Designing an antibody Fv against a TRASH domain-containing protein

The target, from unclassified Chloroflexota: MVRDSYTPWEYPEETEMAIEIDPVCGMSVDTTTSQLSLEHDGKTYWFCGKGCLLEFRDDPETYLAPDHEPSM

The starting Fv: VH: QVQLLQSGAELVRPGASVTLSCKASGYDITKYFIHWVKQTPVRGLDWIGAFRSSLGVDASNQKVKGRAILTADKSSSTAYMELRSLTSEDSAVYYCTRSKKMYLLDVWGTGTTVTVSS VL: DVLMTQTPLSLPVSLGGQASISCRSSQSLPERYGELTLEWYLQKPGQSPKLLIYKLSKLASGVPDRFSGSGSGTDFTLKISRVETEDLGVYYCFQQFLNTLTFGGGTKLEIK

Backbone model:
Amino acid sequence: MVRDSYTPWEYPEETEMAIEIDPVCGMSVDTTTSQLSLEHDGKTYWFCGKGCLLEFRDDPETYLAPDHEPSM
Amino acid sequence: QVQLLQSGAELVRPGASVTLSCKASGYDITKYFIHWVKQTPVRGLDWIGAFRSSLGVDASNQKVKGRAILTADKSSSTAYMELRSLTSEDSAVYYCTRSKKMYLLDVWGTGTTVTVSS
Amino acid sequence: DVLMTQTPLSLPVSLGGQASISCRSSQSLPERYGELTLEWYLQKPGQSPKLLIYKLSKLASGVPDRFSGSGSGTDFTLKISRVETEDLGVYYCFQQFLNTLTFGGGTKLEIK
Repeated sequence: MVRDSYTPWEYPEETEMAIEIDPVCGMSVDTTTSQLSLEHDGKTYWFCGKGCLLEFRDDPETYLAPDHEPSM
Repeated sequence: QVQLLQSGAELVRPGASVTLSCKASGYDITKYFIHWVKQTPVRGLDWIGAFRSSLGVDASNQKVKGRAILTADKSSSTAYMELRSLTSEDSAVYYCTRSKKMYLLDVWGTGTTVTVSS
Repeated sequence: DVLMTQTPLSLPVSLGGQASISCRSSQSLPERYGELTLEWYLQKPGQSPKLLIYKLSKLASGVPDRFSGSGSGTDFTLKISRVETEDLGVYYCFQQFLNTLTFGGGTKLEIK
């Protein structure tokens, strides 16, 4: 019996969910289903919505700064 | 000093709507999310939703689907939640709280008690 | 949605004693890119909630080092090594994952 050139059905069950954090809002983004991404300085960033993508595009350094310790 | 000052207690009838306010001082309201959190003795804290208009983020818990309308007014530094079609299950204390991202709820309001009287 | 289950619901302790509060998530919360958004909040009687611990184990400003947070996967723990009267109140775990923001049901810490 000749098989297909690939067997995609065997691999989807082994694929882990690829979660990235939206640098603007801090929400989780499933990169296997999201279409909202942008490259910056050689790294791909993913976004929960278009507003977050546009805000990052306009001012990426603000959103790449480390999170502050909370104000008490 | 960063503060979130909430409106006073509300007594409302079933089926009505209520609008709660949360006045921010000491910071630029457009730089933070405002969240709304419901509290009852039985269930404790329940996140309702969050809003930041500059990002187009208007997220809400599915339990309140379509009944909670979150807005903010930069000129008065005030965030609002309108909760529609009230039932006795909506009787609770409601907090506003802020965060830079969708976590780290670093400043909380004083809470507003809503009583829905049948 | 990710559900957060806290145990116990009520935890009576002696002053100076130790307390341990459990929080379990319905899904694994993996550590990716150095970020895990599991947090703990304390609500003292008559007060609003206040951030206690963030990023699983980091103490918020002003929180004494007798508090500690730990865990992985689905199981998370808050510990208090020497309970004081100002520690009384209701403790909530909190998580953000996959567009879900969820508090645990709460654990009331009280003096025997």

The site centres on target residues Pro23 to Met27, where a loop runs into a strand beside the heavy-chain CDR loops. The light chain reaches target Ile19, and both chains meet the target's tail, from Asp67 onward.

Numbering is sequential along each chain. Binder residues are marked heavy-chain or light-chain, and unmarked residues belong to the target. All structures and binding outcomes here come from computation, not experiment. Each variant is compared with the parent sequence, the best design up to that point.

1. Weaker or stronger: the binder with light-chain P30Y/K58N? Stronger, by prediction, so both substitutions enter the parent sequence. Neither position, in CDR-L1 and CDR-L2 respectively, holds a consistent contact before or after. Elsewhere, heavy-chain Arg52 gains a salt bridge to Glu55, and light-chain Leu51 meets Glu69. The benefit may be indirect, and neither substitution can claim it alone.

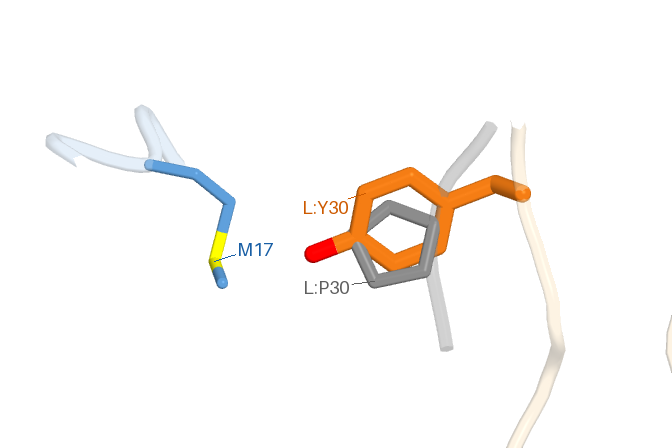
Light-chain P30Y is shown near target Met17, with the old side chain gray, the new one orange and the target blue. Dashes in these pictures mark polar contacts in a single prediction; the text goes by what most predictions agree on, which may be fewer bonds.

2. What's the verdict on heavy-chain M102Y with light-chain Q96R? Unfavourable, with weaker predicted binding. Both CDR3 positions keep their hydrogen bonds, heavy-chain Tyr102 to the Cys25 backbone and light-chain Arg96 to the Gly26 backbone. However, the Glu55 salt bridge goes, as does a bond from light-chain Lys55 to the Asp67 backbone. Larger side chains at the centre may disturb contacts farther out.

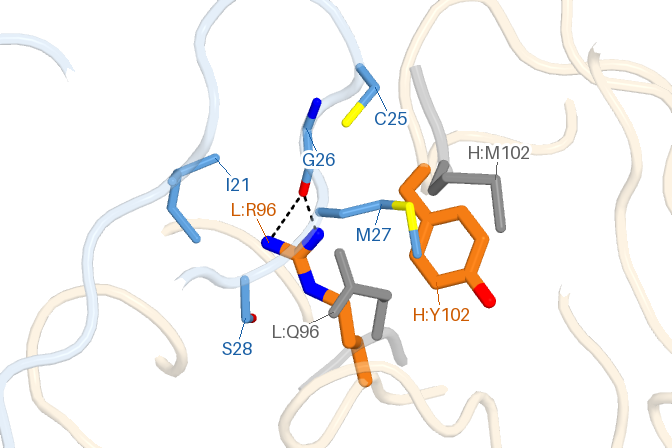
Heavy-chain M102Y and light-chain Q96R are shown with target Ile21 and Cys25 to Ser28.

3. Would heavy-chain V57R with light-chain L98I be worth keeping? No, predicted binding declines. In CDR-H2, arginine loses the valine's faint contact with Cys52. In CDR-L3, leucine rests against Ile19, whereas isoleucine only grazes Ser28. Isoleucine is just as hydrophobic but branches nearer the backbone, so shape may matter here, though the arginine could equally be responsible.

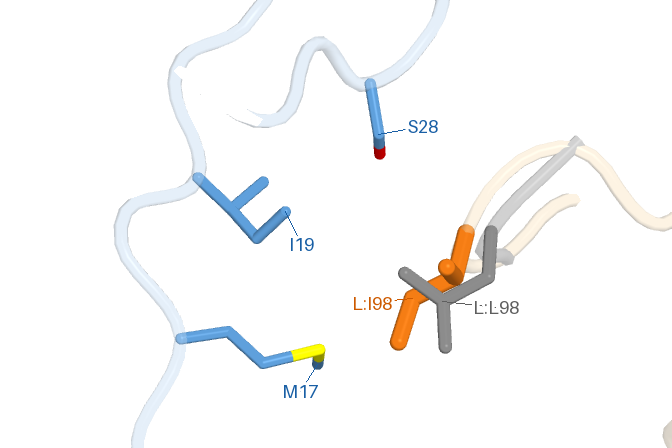
Light-chain L98I is shown with target Met17, Ile19 and Ser28.

4. Weaker or stronger: the binder with heavy-chain K101F and light-chain S61K? Far weaker, as modelled. The CDR-H3 lysine bonds to the Pro23 backbone and pairs with Asp67. Phenylalanine still covers Cys25 and Gly26 but can make neither polar interaction. The binder shifts, and heavy-chain Tyr103 also lets go of Asp67. These losses probably outweigh the new contact between light-chain Lys61 and Met72.

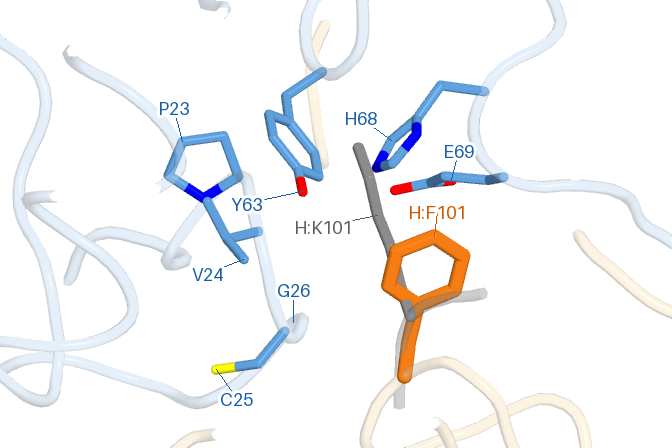
Heavy-chain K101F is shown with target Pro23 to Gly26, Tyr63, His68 and Glu69.

5. What's the verdict on light-chain Y33I/G34V? Favourable: predicted binding improves, and both are carried forward. In CDR-L1, the tyrosine touches only Ile21, while isoleucine spans Ile19 and Ile21, a plausible match for this hydrophobic strand. Neither the glycine nor the valine engages the target consistently. The Fv repositions, so that light-chain Tyr30 reaches Ile19 and light-chain Arg32 pairs with Glu20, while the Glu55 salt bridge is lost.

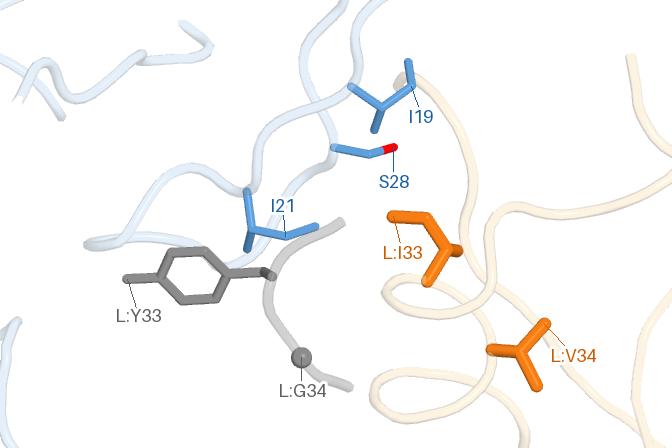
Light-chain Y33I/G34V is shown with target Ile19, Ile21 and Ser28, the old binder overlaid on the new pose.

6. If heavy-chain R52F and light-chain A60E were adopted, would they help? Not especially; computed binding barely changes, and the parent sequence stays. Heavy-chain Arg52 has no stable partner by now, and phenylalanine finds none either. In CDR-L2, light-chain Glu60 reaches Pro70, which the alanine does not, but no net benefit follows.

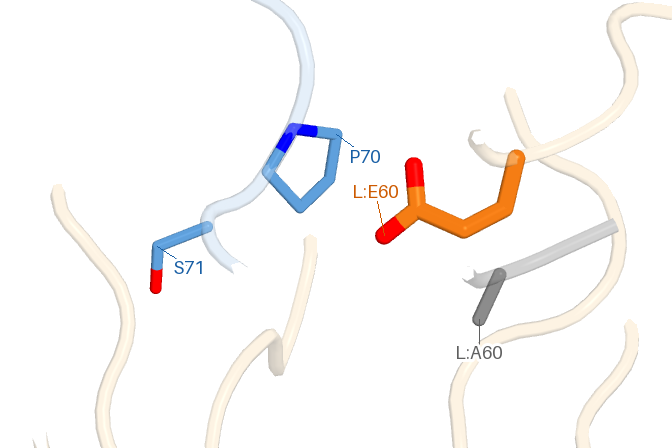
Light-chain A60E is shown with target Pro70 and Ser71.

7. Weaker or stronger: the binder with heavy-chain D106Y and light-chain K55A? Weaker, by prediction. The CDR-H3 position trades a hydrogen bond to the Ser71 backbone for packing against Pro70 and Met72, and alanine removes the CDR-L2 lysine's marginal contact with Asp67. CDR-L3 also loses contacts with Ile19 and Met27. The extra packing on the tail apparently fails to cover these costs.

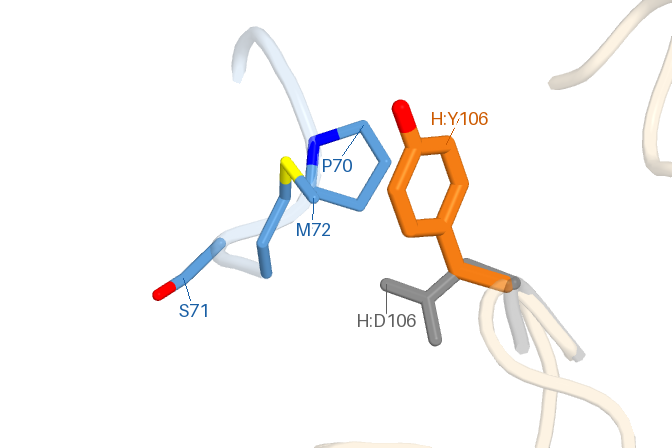
Heavy-chain D106Y is shown with target Pro70, Ser71 and Met72.

8. What's the verdict on light-chain Y30P/E35K? Neutral. Predicted binding is essentially unchanged, so neither is kept. Restoring proline removes the tyrosine's hydrogen bond to the Met17 backbone and most of its contact with Ile19. Light-chain position 35 has no lasting partner with either charge. The tyrosine's contacts seem dispensable, unless the lysine compensates indirectly.

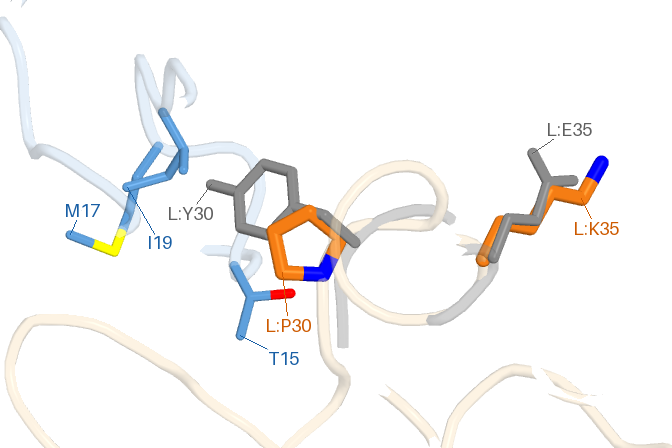
Light-chain Y30P/E35K is shown with target Thr15, Met17 and Ile19.

9. Would heavy-chain F33T with light-chain F97L be worth adopting? No, modelled binding declines. The CDR-H1 phenylalanine lies against Cys25, a contact threonine does not hold. The CDR-L3 phenylalanine lies against Ile19, while leucine merely brushes Ser28. Each substitution replaces a ring with something smaller, so lost hydrophobic contact at either place is a likely cause.

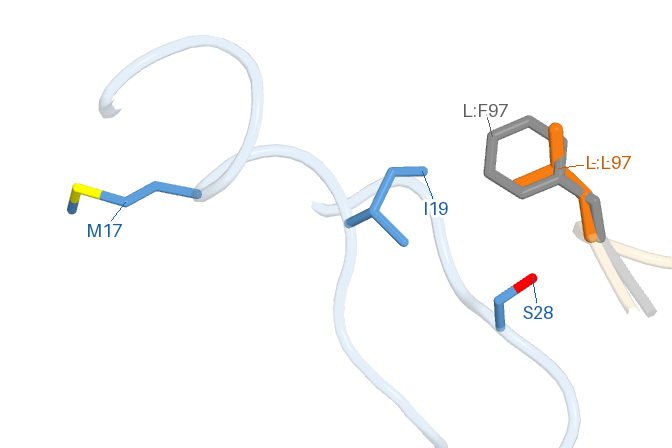
Light-chain F97L is shown with target Met17, Ile19 and Ser28.

10. Weaker or stronger: the binder with heavy-chain F33W/Y103I? Weaker, as computed. Tryptophan stays on Cys25, adds a hydrogen bond to its backbone and reaches Met27, but isoleucine loses the CDR-H3 tyrosine's contact with Gly26. The binder moves, taking light-chain Ile33 off Ile21 and light-chain Phe97 off Ile19. The local gain appears too small to offset the wider disruption.

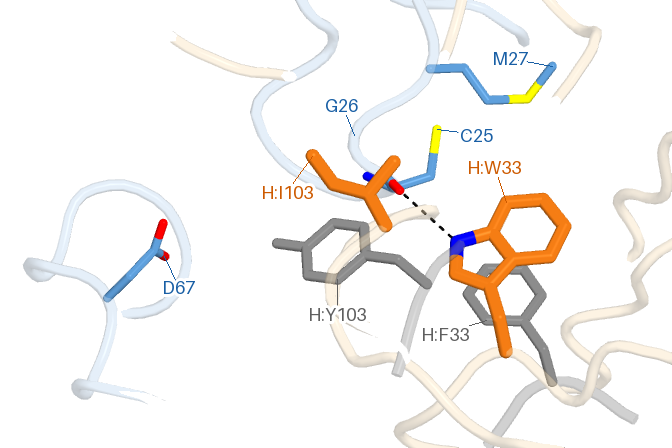
Heavy-chain F33W/Y103I is shown with target Cys25, Gly26, Met27 and Asp67.

11. What's the verdict on light-chain I33L/F97H? Neutral, with about the same predicted binding, and the parent sequence stands. Leucine keeps Ile21 but not Ile19, and histidine also gives up Ile19. New contacts, including a hydrogen bond from light-chain Asn99 to the Ser28 backbone, may balance the losses.

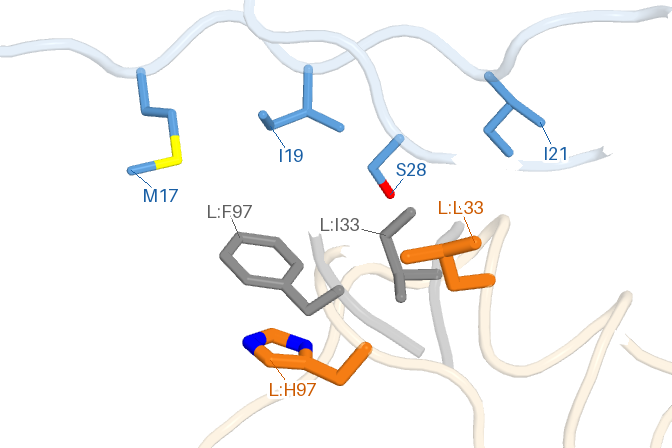
Light-chain I33L/F97H is shown with target Met17, Ile19, Ile21 and Ser28.

12. If heavy-chain L104F and light-chain I33W were adopted, would they be worth keeping? No, binding is expected to decline. The CDR-H3 position switches from Pro70 to Asp67, a charged and probably poorer partner for a nonpolar side chain. Tryptophan retains Ile19 and Ile21 and adds Ser28, but light-chain Gln96 loses its hold on Met27 and the Ser28 backbone, perhaps through crowding.

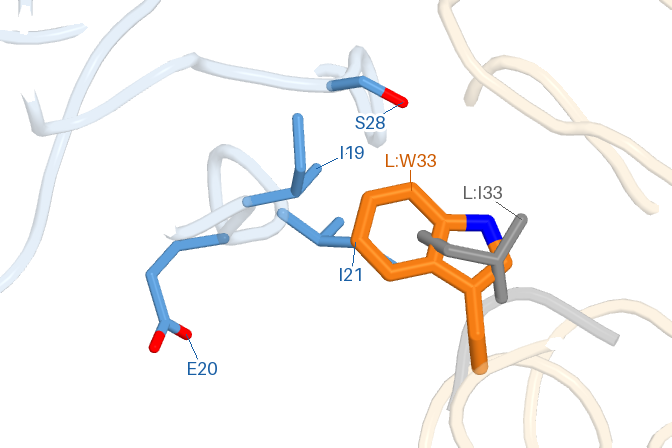
Light-chain I33W is shown with target Ile19, Glu20, Ile21 and Ser28.

13. Weaker or stronger: the binder with heavy-chain I34V and light-chain Y30P? Neither, by prediction, so the pair is set aside. The CDR-H1 position makes no regular contact as isoleucine or valine. Proline again loses the Met17 hydrogen bond, this time staying against Ile19, which further suggests that the bond contributes little.

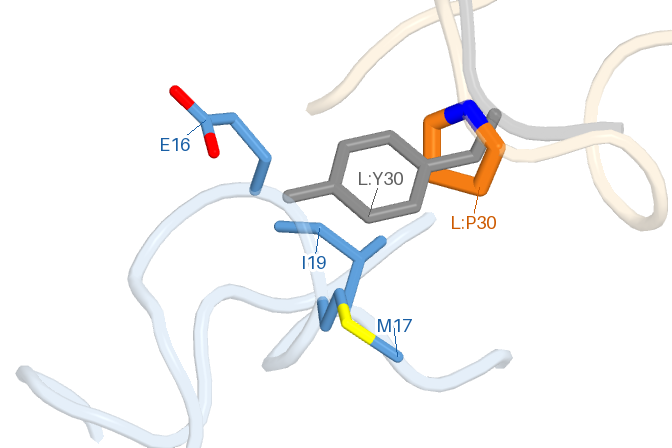
Light-chain Y30P is shown with target Glu16, Met17 and Ile19.

14. What's the verdict on heavy-chain I34V/R52F? Favourable: computed binding improves, and both join the parent sequence. Neither position contacts the target consistently, before or after. The Fv settles differently, however, bringing heavy-chain Phe33 onto Met27 and heavy-chain Val57 onto Met27 and Cys48, while light-chain Ile33 leaves Ile19. Each substitution has already appeared in a neutral variant, so they may act together, perhaps by reshaping CDR-H1 and CDR-H2.

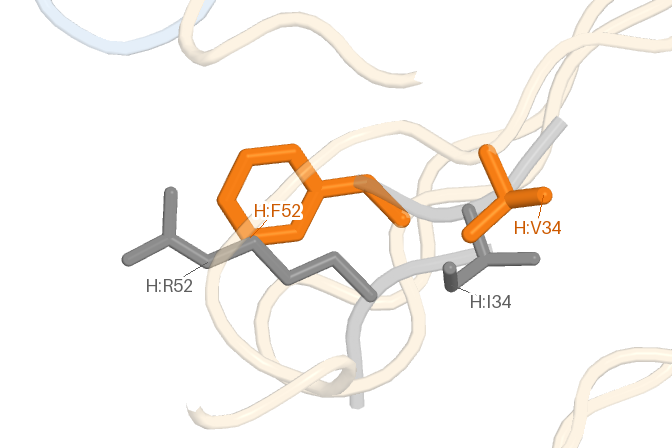
Heavy-chain I34V/R52F is shown, with no target residue near enough to draw.

15. Would light-chain Y30P/Q96E be worth keeping? No, predicted binding falls sharply. Proline keeps Ile19 but loses Glu16. Glutamate still bonds to Ser28, but it lacks glutamine's amide donor and loses the bond to the Gly26 backbone. Heavy-chain Lys101 also loses its Asp67 salt bridge, and heavy-chain Val57 leaves Met27 and Cys48. Since the proline is tolerated in earlier variants, glutamate is the likelier cause, although the parent sequence now differs.

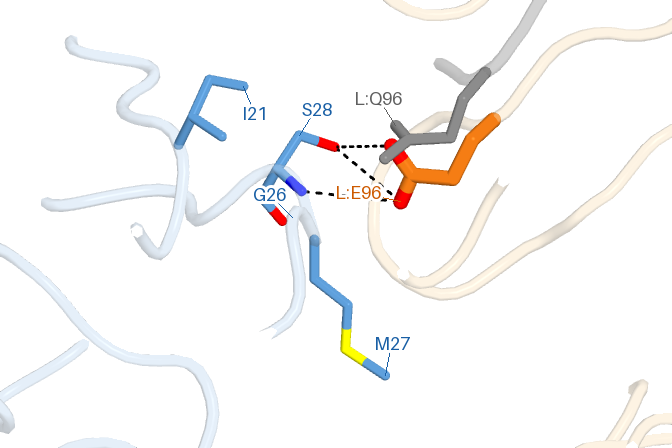
Light-chain Q96E is shown with target Ile21, Gly26, Met27 and Ser28.

16. Weaker or stronger: the binder with heavy-chain M102L/D106F? Neither, as modelled, and the pair is not adopted. Leucine loses Gly26 but keeps Met27 and the backbone-to-backbone hydrogen bond with Cys25, which does not use the side chain. Phenylalanine exchanges the aspartate's slight touch on Ser71 for packing against Glu69 and Pro70, with no evident net gain.

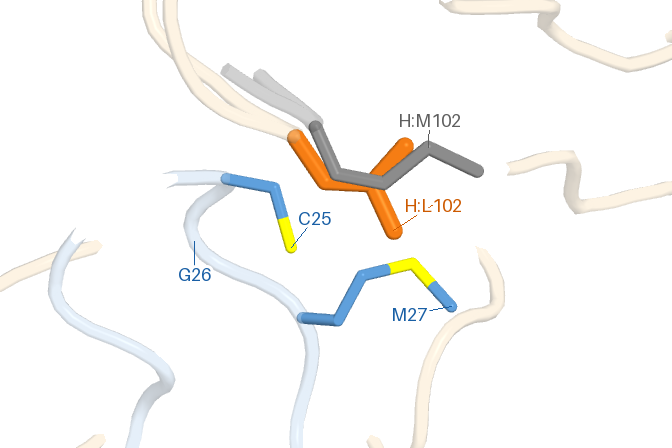
Heavy-chain M102L is shown with target Cys25, Gly26 and Met27.

The best design overall is variant 14, which carries heavy-chain I34V/R52F and light-chain P30Y/Y33I/G34V/K58N. It is predicted to bind far better than the starting Fv, with moderate confidence in the modelled interface.

Its sequence: VH: QVQLLQSGAELVRPGASVTLSCKASGYDITKYFVHWVKQTPVRGLDWIGAFFSSLGVDASNQKVKGRAILTADKSSSTAYMELRSLTSEDSAVYYCTRSKKMYLLDVWGTGTTVTVSS VL: DVLMTQTPLSLPVSLGGQASISCRSSQSLYERIVELTLEWYLQKPGQSPKLLIYKLSNLASGVPDRFSGSGSGTDFTLKISRVETEDLGVYYCFQQFLNTLTFGGGTKLEIK

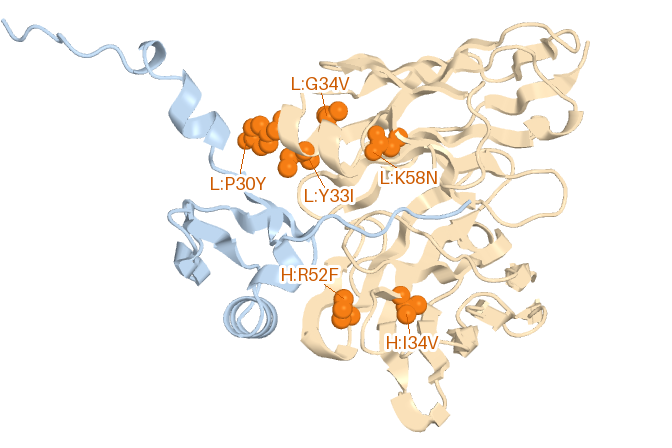
The final complex is shown with the target pale blue, the binder pale orange and side chains that differ from the start as orange spheres.

The predictions favour a binder that meets the target's central loop and strand with specific polar groups. Heavy-chain Lys101 supplies a positive charge for Asp67 and a donor for the Pro23 backbone, while light-chain Gln96 offers a neutral amide to Gly26 and Ser28. Around them, the favoured side chains are aromatic at heavy-chain Phe33 and Tyr103 and compact and nonpolar at heavy-chain Val57. Heavy-chain position 102 bonds to Cys25 through its backbone and appears to accept methionine or leucine.

On the flanks, the models favour aliphatic side chains, with light-chain Ile33 against Ile21 and light-chain Leu98 against Ile19, plus light-chain Arg32 to pair with Glu20. The tail from Pro70 to Met72 rests on the light-chain framework and bonds to the backbone of light-chain Ser61. Positions without direct contacts also deserve attention, as heavy-chain I34V/R52F shows.

Because the substitutions come in pairs, blame for any single one is tentative. The predictions argue most strongly against removing the charge of heavy-chain Lys101 or making light-chain position 96 acidic. They also discourage shrinking heavy-chain Phe33, and give no reward for extra bulk at heavy-chain positions 102, 104 and 106 or light-chain position 33, even where it adds contacts.